A greasy ring among threonines: redesigning a minibinder for a zinc finger protein

The most distinctive feature of this site is a phenylalanine. It lies on a strand of the target, a zinc finger protein from Bacillota (perhaps one domain of it), with threonines, basic residues and a methionine-bearing helix nearby. A binder here has to cover greasy surface and answer positive charge at once. The one studied below is a 72-residue minibinder.

No laboratory measurement supports anything here: structures and outcomes alike are computed.

Target sequence: MESKKFICIGCPKGCSLEVQHHEKKIHEISGYNCKIGLKYAETEFTEPKRTITTTVKLKSGLLPFVPVKTRDPVNKEKMFEVMNVIRKLEIESPVKVGDIVVSNIAGTGVDLVCTRNIKRVS
Starting binder: SDDDEDEYLEDFLIKFQENYGDMKEQYKKDPKGARKIFKKAMKSDEKGKKAAKLYDDEELDLIFDNFIEILQ

Co-folded model of the target and the binder:
């Protein structure tokens, strides 16, 4: 029997959650104060996901980079692969919020999009 | 403001890049030390510390490594 601990971000209380498990099977979840916390622990244990926010190199922009994010959360274990794709990218200015930089980044089924408008220099 | 979580990291990185020149050299000499300085600066900044809560240490390291490489 193994234990894994999380801090719930699904509600403002920020409950300290504990999942008792054997391999991938959940035996017990404790520390939650509501159904949101219970669901959060189940999801975070089985398939943790993150919205990845980072930067992409921008050519001829007012900034040398544009902030980007995955449109939706992706599996946490894909973070390294996603960042490897991103670090090789260089895109042209201008860019606008919502512009797709890469569709289906790293095979996640999720698009990488710009989060800021950046104008071209000159 | 209402989509603040993404904006906090963006705002911090823009502020941080203004001083990145020294950090690039520190990164070459001691990547672990540079990552520590980045995270310490992030946690000391009002917007940066809010952004730091969204990611674990490994994820923050990846974000920093990508960022510092872009800036030169």
């Amino acid at each position: 029997m193994e234990s894994k601990k999380f801090i719930c971000i699904g509600c403002p209380k920020g409950c300290s959650l504990e999942v008792q498990h054997h391999e991938k099977k959940i035996h017990e979840i404790s520390g939650y104060n509501c159904k949101i916390g219970l669901k959060y622990a189940e999801t975070e244990f089985t398939e943790p996901k993150r919205t990845i926010t980072t930067t992409v190199k921008l050519k001829s922009g007012l900034l040398p980079f544009v902030p980007v994010k995955t449109r939706d959360p992706v599996n946490k274990e894909k973070m390294f692969e996603v960042m490897n794709v991103i670090r090789k990218l260089e895109i042209e200015s201008p860019v606008k919020v919502g512009d797709i930089v890469v569709s289906n980044i790293a095979g996640t089924g999720v698009d990488l999009v710009c989060t800021r408008n950046i104008k071209r220099v000159s | 403001s209402d989509d603040d979580e993404d904006e906090y990291l963006e705002d911090f990185l823009i502020k941080f890049q203004e001083n990145y020149g020294d950090m690039k050299e520190q990164y070459k000499k001691d990547p672990k030390g540079a990552r520590k300085i980045f995270k310490k600066a992030m946690k000391s900044d009002e917007k940066g510390k809010k952004a730091a809560k969204l990611y674990d240490d490994e994820e923050l390291d990846l974000i920093f490594d990508n960022f510092i490489e872009i800036l030169q």

The phenylalanine is the target's Phe65. Around it lie Thr53 to Lys57, Pro67 and Lys69 on strands, Met79, Phe80 and Met83 on a helix, and Arg50 and Arg116 in loops. The binder meets them mainly with its helices 1 and 5. Each mutant below is compared with the reference, the best design so far.

1. What if Asp56Gln, in a loop, is paired with Leu62Tyr on helix 5?
Prediction: a large loss, so the reference stays. In the reference, Asp56 forms a salt bridge with the target's Lys76, while Leu62 rests against Phe80 and Met83. The mutant has no reliable modelled placement, so its new contacts can't be read. Glutamine's lack of charge may contribute, but the pair can't be separated.

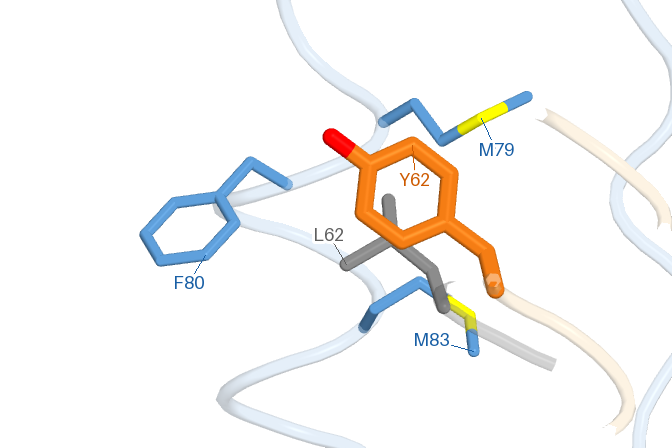
Leu62Tyr near the target's Met79, Phe80 and Met83, with the old side chain in gray, the new one in orange and the target's residues in blue. The close-ups each come from a single predicted structure, whose polar contacts are dashed; the text counts only contacts that most of the models share.

2. How does Leu62Trp do by itself?
Prediction: this swap is expected to hurt binding badly, and it isn't kept. Leu62 sits against the target's Phe80 and Met83; where tryptophan would settle is uncertain in the model. A likely reason is size, since the indole is much bulkier than leucine's side chain.

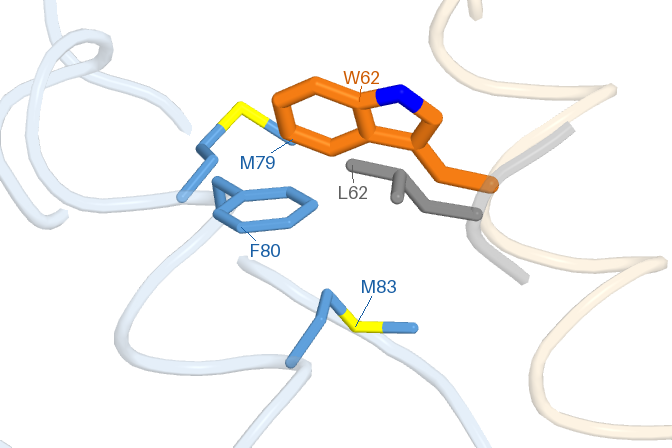
Leu62Trp beside the target's Met79, Phe80 and Met83.

3. Does Leu71Ile, near the end of helix 5, matter?
Prediction: essentially no change, and the reference keeps its leucine. Both side chains lie against the target's Phe65. That fits their chemistry, as they are equally greasy and equal in size, differing only in where they branch.

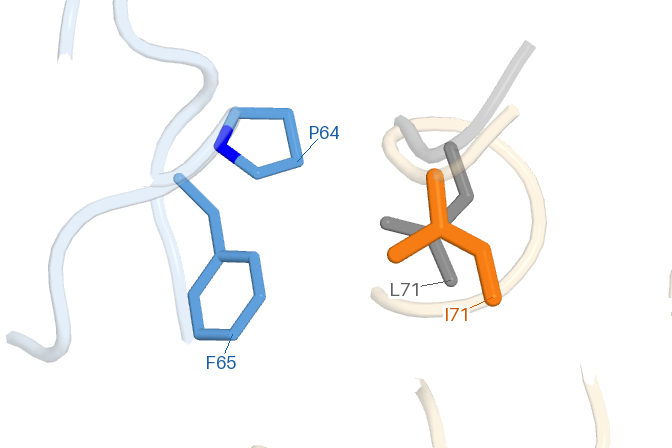
Leu71Ile beside the target's Pro64 and Phe65.

4. What do Leu9Glu on helix 1 and Phe67Lys on helix 5 do together?
Prediction: the double mutant is predicted to impair binding, so neither swap is adopted. Leu9 touches the target's Thr53, and Phe67 covers Thr55 and Phe65. The model can't settle the mutant's interface. Replacing two greasy side chains with charged ones probably costs nonpolar contact, though the share owed to each is unknown.

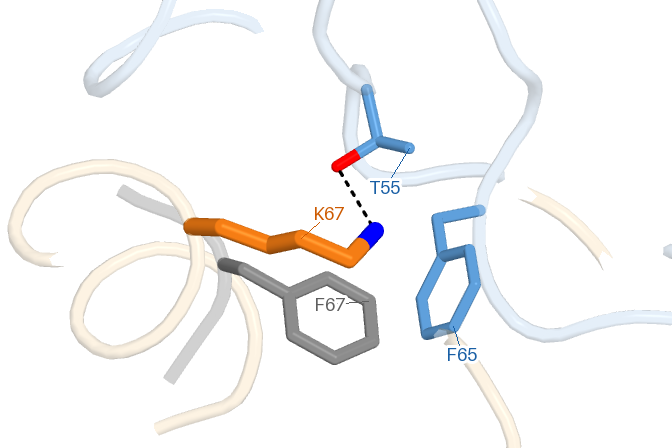
Phe67Lys near the target's Thr55 and Phe65.

5. Can helix 5 take Ile70Tyr?
Prediction: a plain loss, leaving the reference unchanged. Ile70 lies along the target's Thr55, Val56 and Lys57. Tyrosine is larger and carries a polar hydroxyl, which may suit this spot less well, but its modelled position is too uncertain to show how.

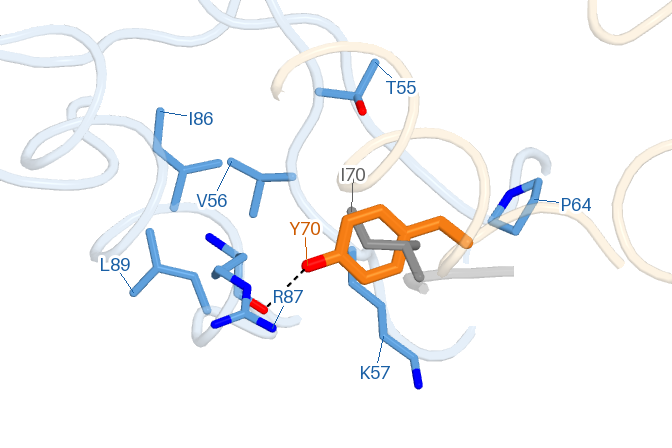
Ile70Tyr with the target's Thr55, Val56, Lys57, Pro64, Ile86, Arg87 and Leu89.

6. What follows from two arginines on helix 5, Glu59Arg and Leu71Arg?
Prediction: binding is expected to suffer greatly, and both swaps are dropped. Glu59 pairs with the target's Arg50 and also touches Met79; Leu71 covers Phe65. No trustworthy pose exists for the mutant. Arginine at 59 would set positive charge against positive charge, a plausible part of the loss, but the two swaps were not tried apart.

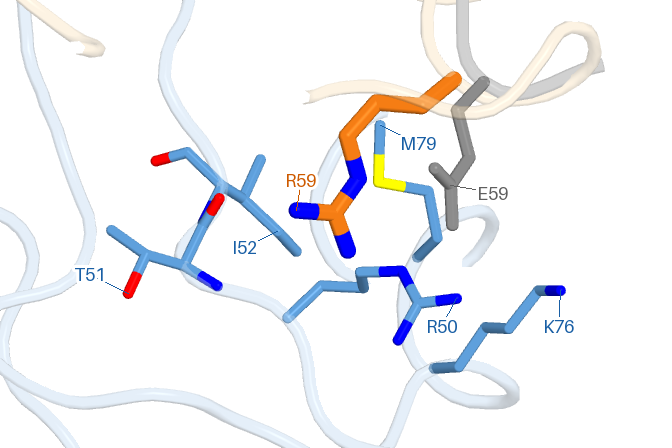
Glu59Arg, laid onto the earlier design's pose, with the target's Arg50, Thr51, Ile52, Lys76 and Met79.

7. What if Tyr55Leu, in the loop, joins Glu59Asp on helix 5?
Prediction: a large loss, and the reference stands. Tyr55 hydrogen-bonds to the target's Thr53 and to the backbone of Thr51 and Thr53, while Glu59 holds Arg50 in a salt bridge. The mutant's contacts are unresolved. Leucine can't hydrogen-bond through its side chain, which may explain some of the damage; aspartate's shorter reach may add to it.

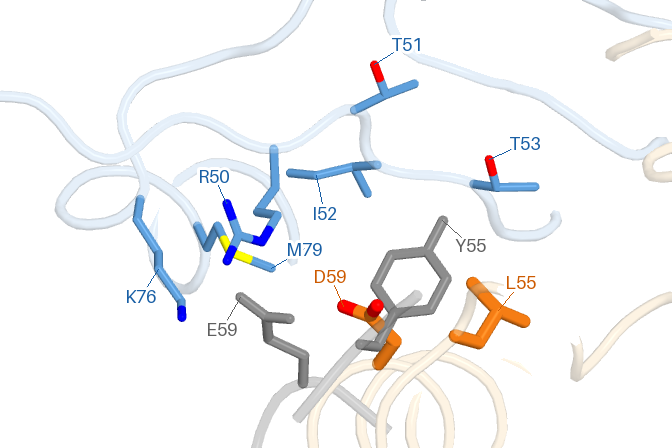
Glu59Asp and Tyr55Leu with the target's Arg50, Thr51, Ile52, Thr53, Lys76 and Met79.

8. Does Leu54Ile, on short helix 4, register at all?
Prediction: this swap is predicted to improve binding, and Ile54 enters the reference. Before and after, residue 54 only grazes the target's Arg50. Elsewhere, Glu59 now touches Lys76 and Ile70 reaches Phe65. The contacts at 54 itself don't explain the gain.

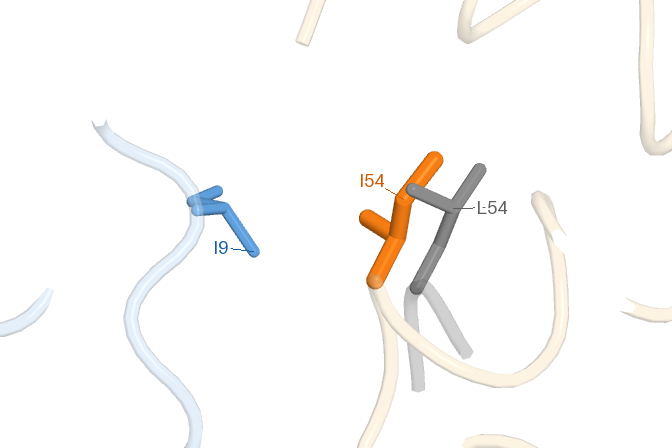
Leu54Ile, drawn with the target's Ile9.

9. What does Asn66His do in the middle of helix 5?
Prediction: a clear gain, so His66 is carried forward. Asn66 hydrogen-bonds to the target's Thr54 and Thr55, including the latter's backbone, and touches Met83 and Arg87. His66 keeps only the bond to Thr55's backbone, stays on Met83 and trades Arg87 for Ile86. Tyr55 and Asp56 also lose polar contacts. The imidazole ring may simply offer more surface to Met83 and Ile86.

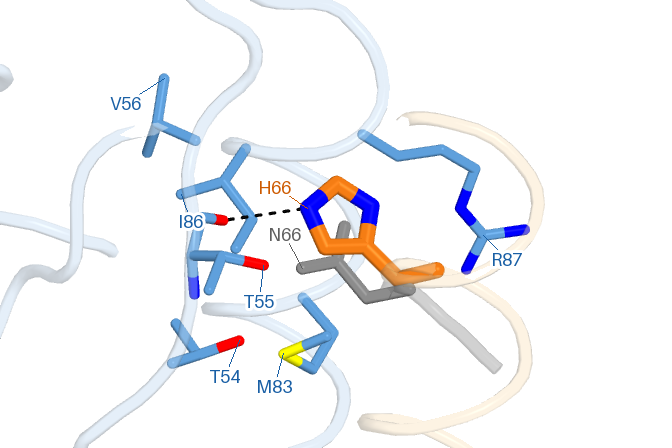
Asn66His among the target's Thr54, Thr55, Val56, Met83, Ile86 and Arg87.

10. Will a flexible greasy chain serve at Ile70Met?
Prediction: the mutant is expected to bind far less well, and Ile70 remains. Isoleucine and methionine alike lie against the target's Thr55, Val56, Lys57 and Phe65. Nearby, Tyr55 gains a hydrogen bond to Thr51's backbone but leaves Arg50. Nothing in these contacts accounts for so large a drop.

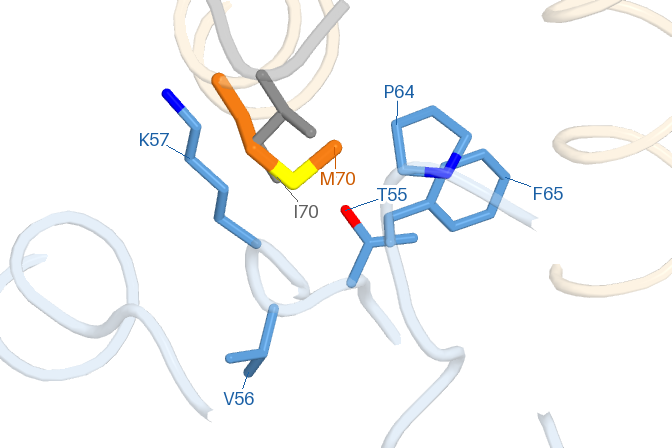
Ile70Met with the target's Thr55, Val56, Lys57, Pro64 and Phe65.

11. What if helix 5 takes Glu59Trp and Phe67Leu together?
Prediction: a loss, with both swaps set aside. Glu59 has a salt bridge to the target's Arg50 and contact with Met79; Trp59 gives up the former and spreads over Ile52, Met79 and Met83. Leu67 keeps Phe65 but loses Thr55. The missing charge pair may outweigh the added greasy contact, though Phe67Leu could be equally to blame.

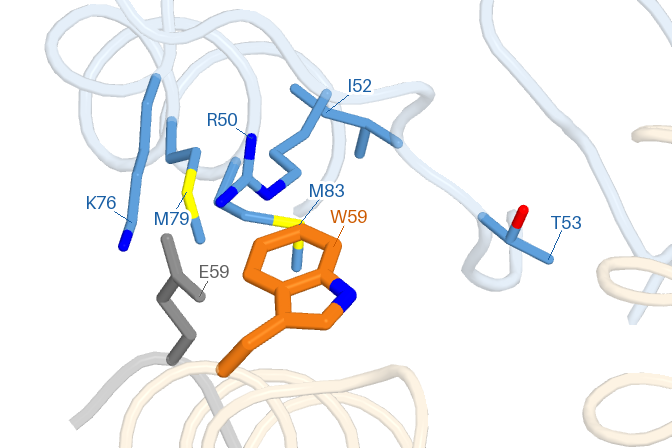
Glu59Trp with the target's Arg50, Ile52, Thr53, Lys76, Met79 and Met83.

12. How do Asp6Ser and Glu10Phe on helix 1 fare as a pair?
Prediction: the pair is predicted to impair binding, so the reference holds. Asp6 gives up its salt bridge with the target's Lys69, and Ser6 instead hydrogen-bonds to Thr53 and Thr115. Glu10 gives up a salt bridge with Arg116 and a hydrogen bond to Thr115, while Phe10 covers Leu63, Phe65, Pro67 and Arg116. Losing two negative charges beside basic residues is a plausible cost.

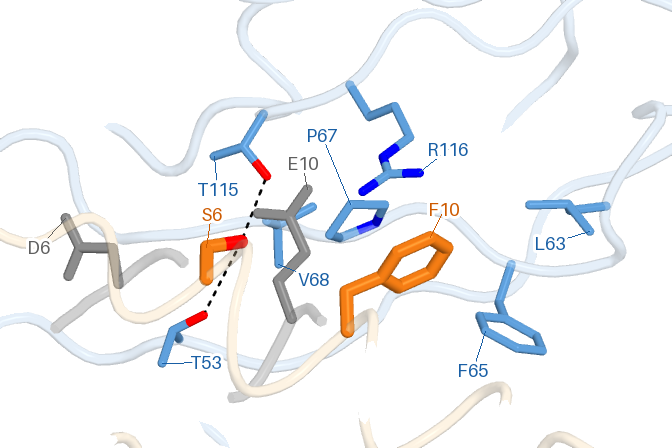
Glu10Phe and Asp6Ser with the target's Thr53, Leu63, Phe65, Pro67, Val68, Thr115 and Arg116.

13. What about Asp2His near the start of the chain with Ile70Arg on helix 5?
Prediction: a heavy loss, and neither swap is kept. Asp2 makes no lasting contact with the target, whereas Ile70 covers Thr55, Val56, Lys57 and Phe65. The mutant can't be placed dependably. Arginine's charge probably sits poorly near Lys57, but Asp2His was not tested separately.

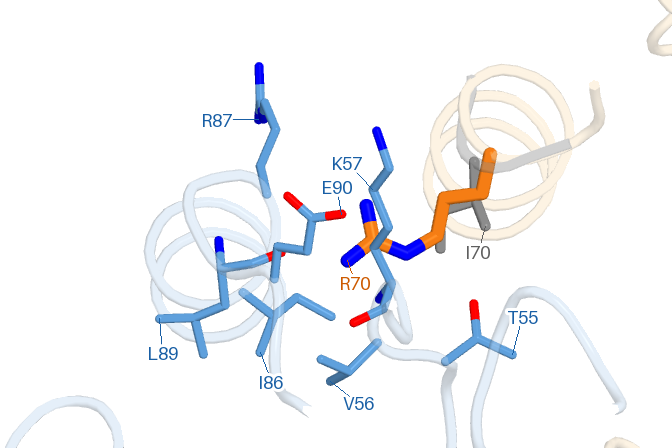
Ile70Arg, laid onto the earlier design's pose, with the target's Thr55, Val56, Lys57, Ile86, Arg87, Leu89 and Glu90.

14. Can two rings, Glu10His on helix 1 and Ile63Phe on helix 5, work together?
Prediction: binding is expected to be much worse, so the reference is unchanged. His10 loses the salt bridge with the target's Arg116 but keeps a hydrogen bond to Thr115 and adds others to the backbone of Thr54 and Val68. Phe63 holds Met79 and adds Met83. Asp56 and Glu59 even gain salt bridges to Lys76. The contacts leave the size of this loss unexplained.

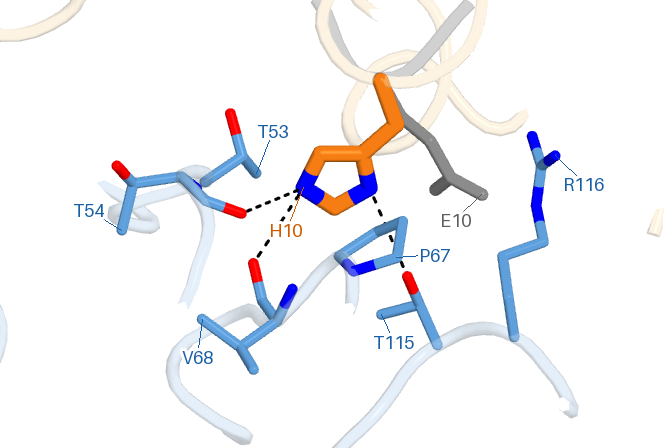
Glu10His with the target's Thr53, Thr54, Pro67, Val68, Thr115 and Arg116.

15. What happens with Ser1Pro at the chain's start and Ile14Glu on helix 1?
Prediction: a large loss; both are discarded. Ser1 has no steady contact, but Ile14 lies against the target's Phe65 and Arg116. The model gives no dependable view of the mutant. A charged side chain is likely a poor partner for Phe65, even with Arg116 close by, though the pair leaves this unproven.

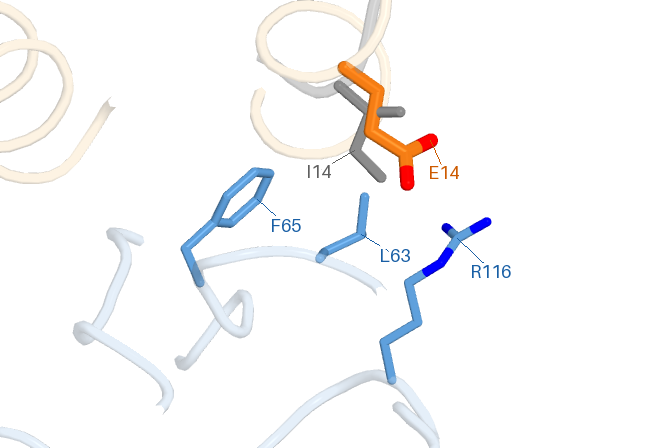
Ile14Glu, laid onto the earlier design's pose, with the target's Leu63, Phe65 and Arg116.

16. Is the charge on helix 1 needed, or will Asp6Ala do?
Prediction: almost no difference, and the reference retains Asp6. The swap removes a salt bridge with the target's Lys69, leaving Ala6 in contact with Lys69 and Thr53. Asp3 now forms a salt bridge with Lys69, which may make up for the missing charge.

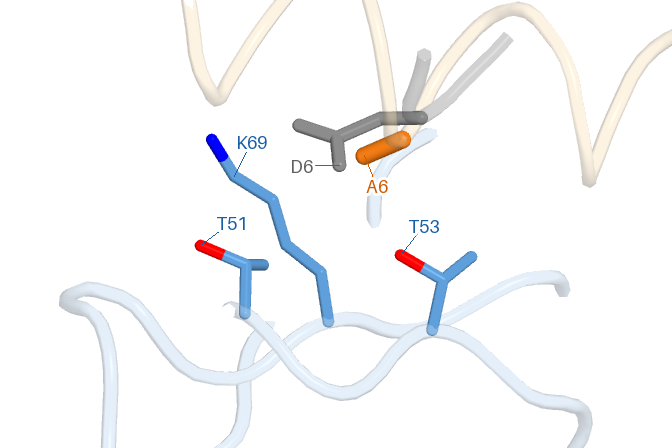
Asp6Ala with the target's Thr51, Thr53 and Lys69.

17. What do Glu5Ala and Ile14Met, both on helix 1, bring?
Prediction: the double mutant is predicted to improve binding, and both swaps join the reference. Residue 5 has no steady contact either way, and residue 14 stays on the target's Phe65 and Arg116. Asp56 regains its salt bridge with Lys76. Methionine keeps position 14 greasy, but the contacts don't reveal which swap matters.

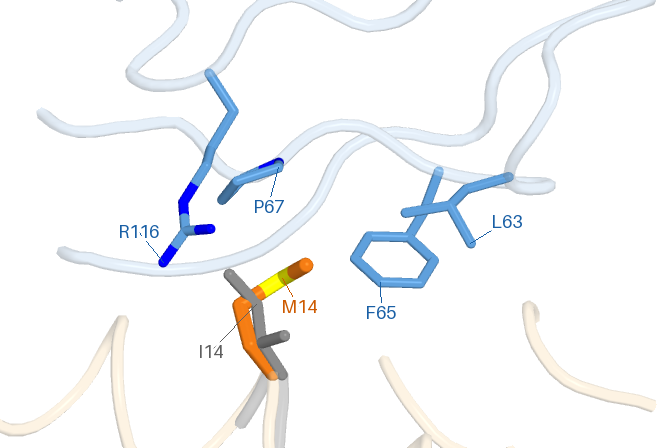
Ile14Met, with the old binder laid onto the new pose, near the target's Leu63, Phe65, Pro67 and Arg116.

18. Could a polar side chain work at Ile70Gln?
Prediction: a loss, so isoleucine stays. Ile70 covers the target's Thr55, Val56, Lys57 and Pro64. Gln70 gains a hydrogen bond to Thr55 and touches Phe65, but leaves Val56, Lys57 and Pro64. The polar amide probably doesn't repay the lost greasy contact.

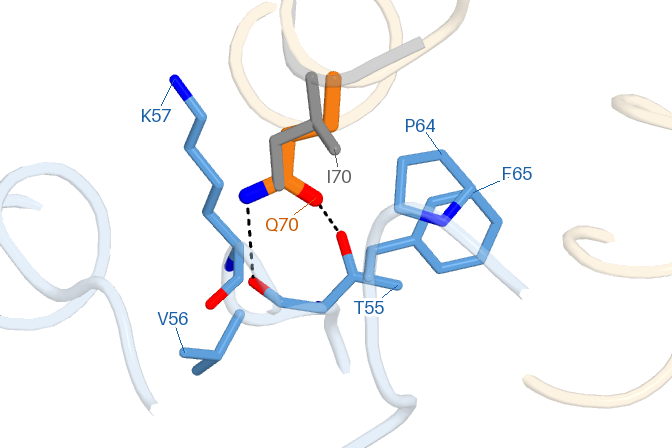
Ile70Gln with the target's Thr55, Val56, Lys57, Pro64 and Phe65.

19. What if Glu10Gln on helix 1 is combined with Ile54Lys on helix 4?
Prediction: a gain, and both swaps are carried forward. Gln10 replaces the salt bridge to the target's Arg116 with a hydrogen bond and stays on Pro67, while Glu7 picks up a salt bridge to Arg116. Lys54 adds hydrogen bonds to Thr51 and its backbone. Lysine's long polar chain may help, but the credit can't be divided.

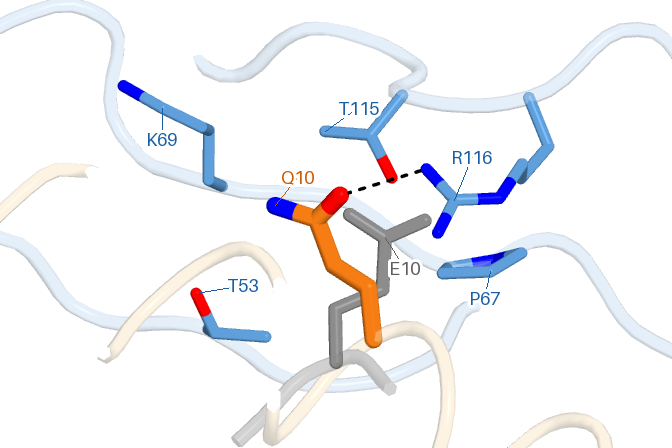
Glu10Gln with the target's Thr53, Pro67, Lys69, Thr115 and Arg116.

This last mutant is the overall best, with a large predicted gain over the starting design. It carries Glu5Ala, Glu10Gln, Ile14Met, Leu54Lys and Asn66His.

Final binder: SDDDADEYLQDFLMKFQENYGDMKEQYKKDPKGARKIFKKAMKSDEKGKKAAKKYDDEELDLIFDHFIEILQ

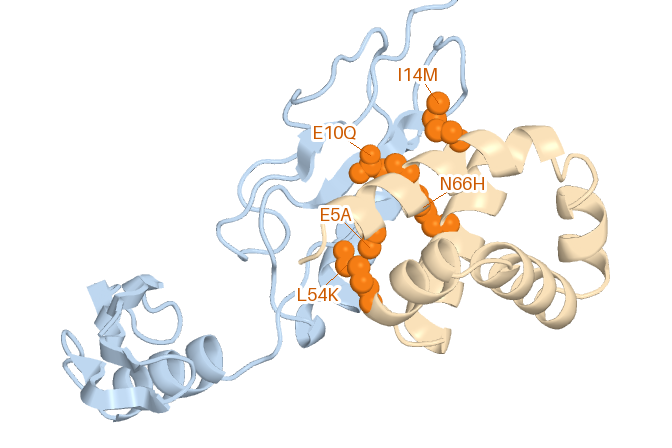
The whole final complex, with the target in pale blue, the binder in pale orange and the side chains that differ from the start as orange spheres.

What this target wants from a binder

The predictions favor a greasy core on helix 5. Position 70 is the clearest case: isoleucine outranks tyrosine, methionine and glutamine singly, and arginine in a pair. Since methionine also fails, greasiness alone isn't enough. Leucine at 62 beats tryptophan, and tyrosine lost there in a pair, so large rings look unwise. Position 71 accepts leucine or isoleucine against the target's Phe65. Phe67 also seems worth keeping, though its replacements were only tried in pairs.

Around that core, the target's basic residues appear to favor acidic partners: Glu59 for Arg50, Asp56 for Lys76, and Glu7 and Asp11 for Arg116. Every swap at 59 lost, but always in company. The rule has limits, as Asp6 can become alanine at little cost and glutamine at 10 belongs to a winning pair.

Histidine at 66 is favored over asparagine. At 54, isoleucine helped alone and lysine helped in a pair. Methionine at 14 came with a gain, whereas glutamate there came with a loss. What to avoid, then, is charge facing Phe65, bulky rings at 62, and any casual change at 70.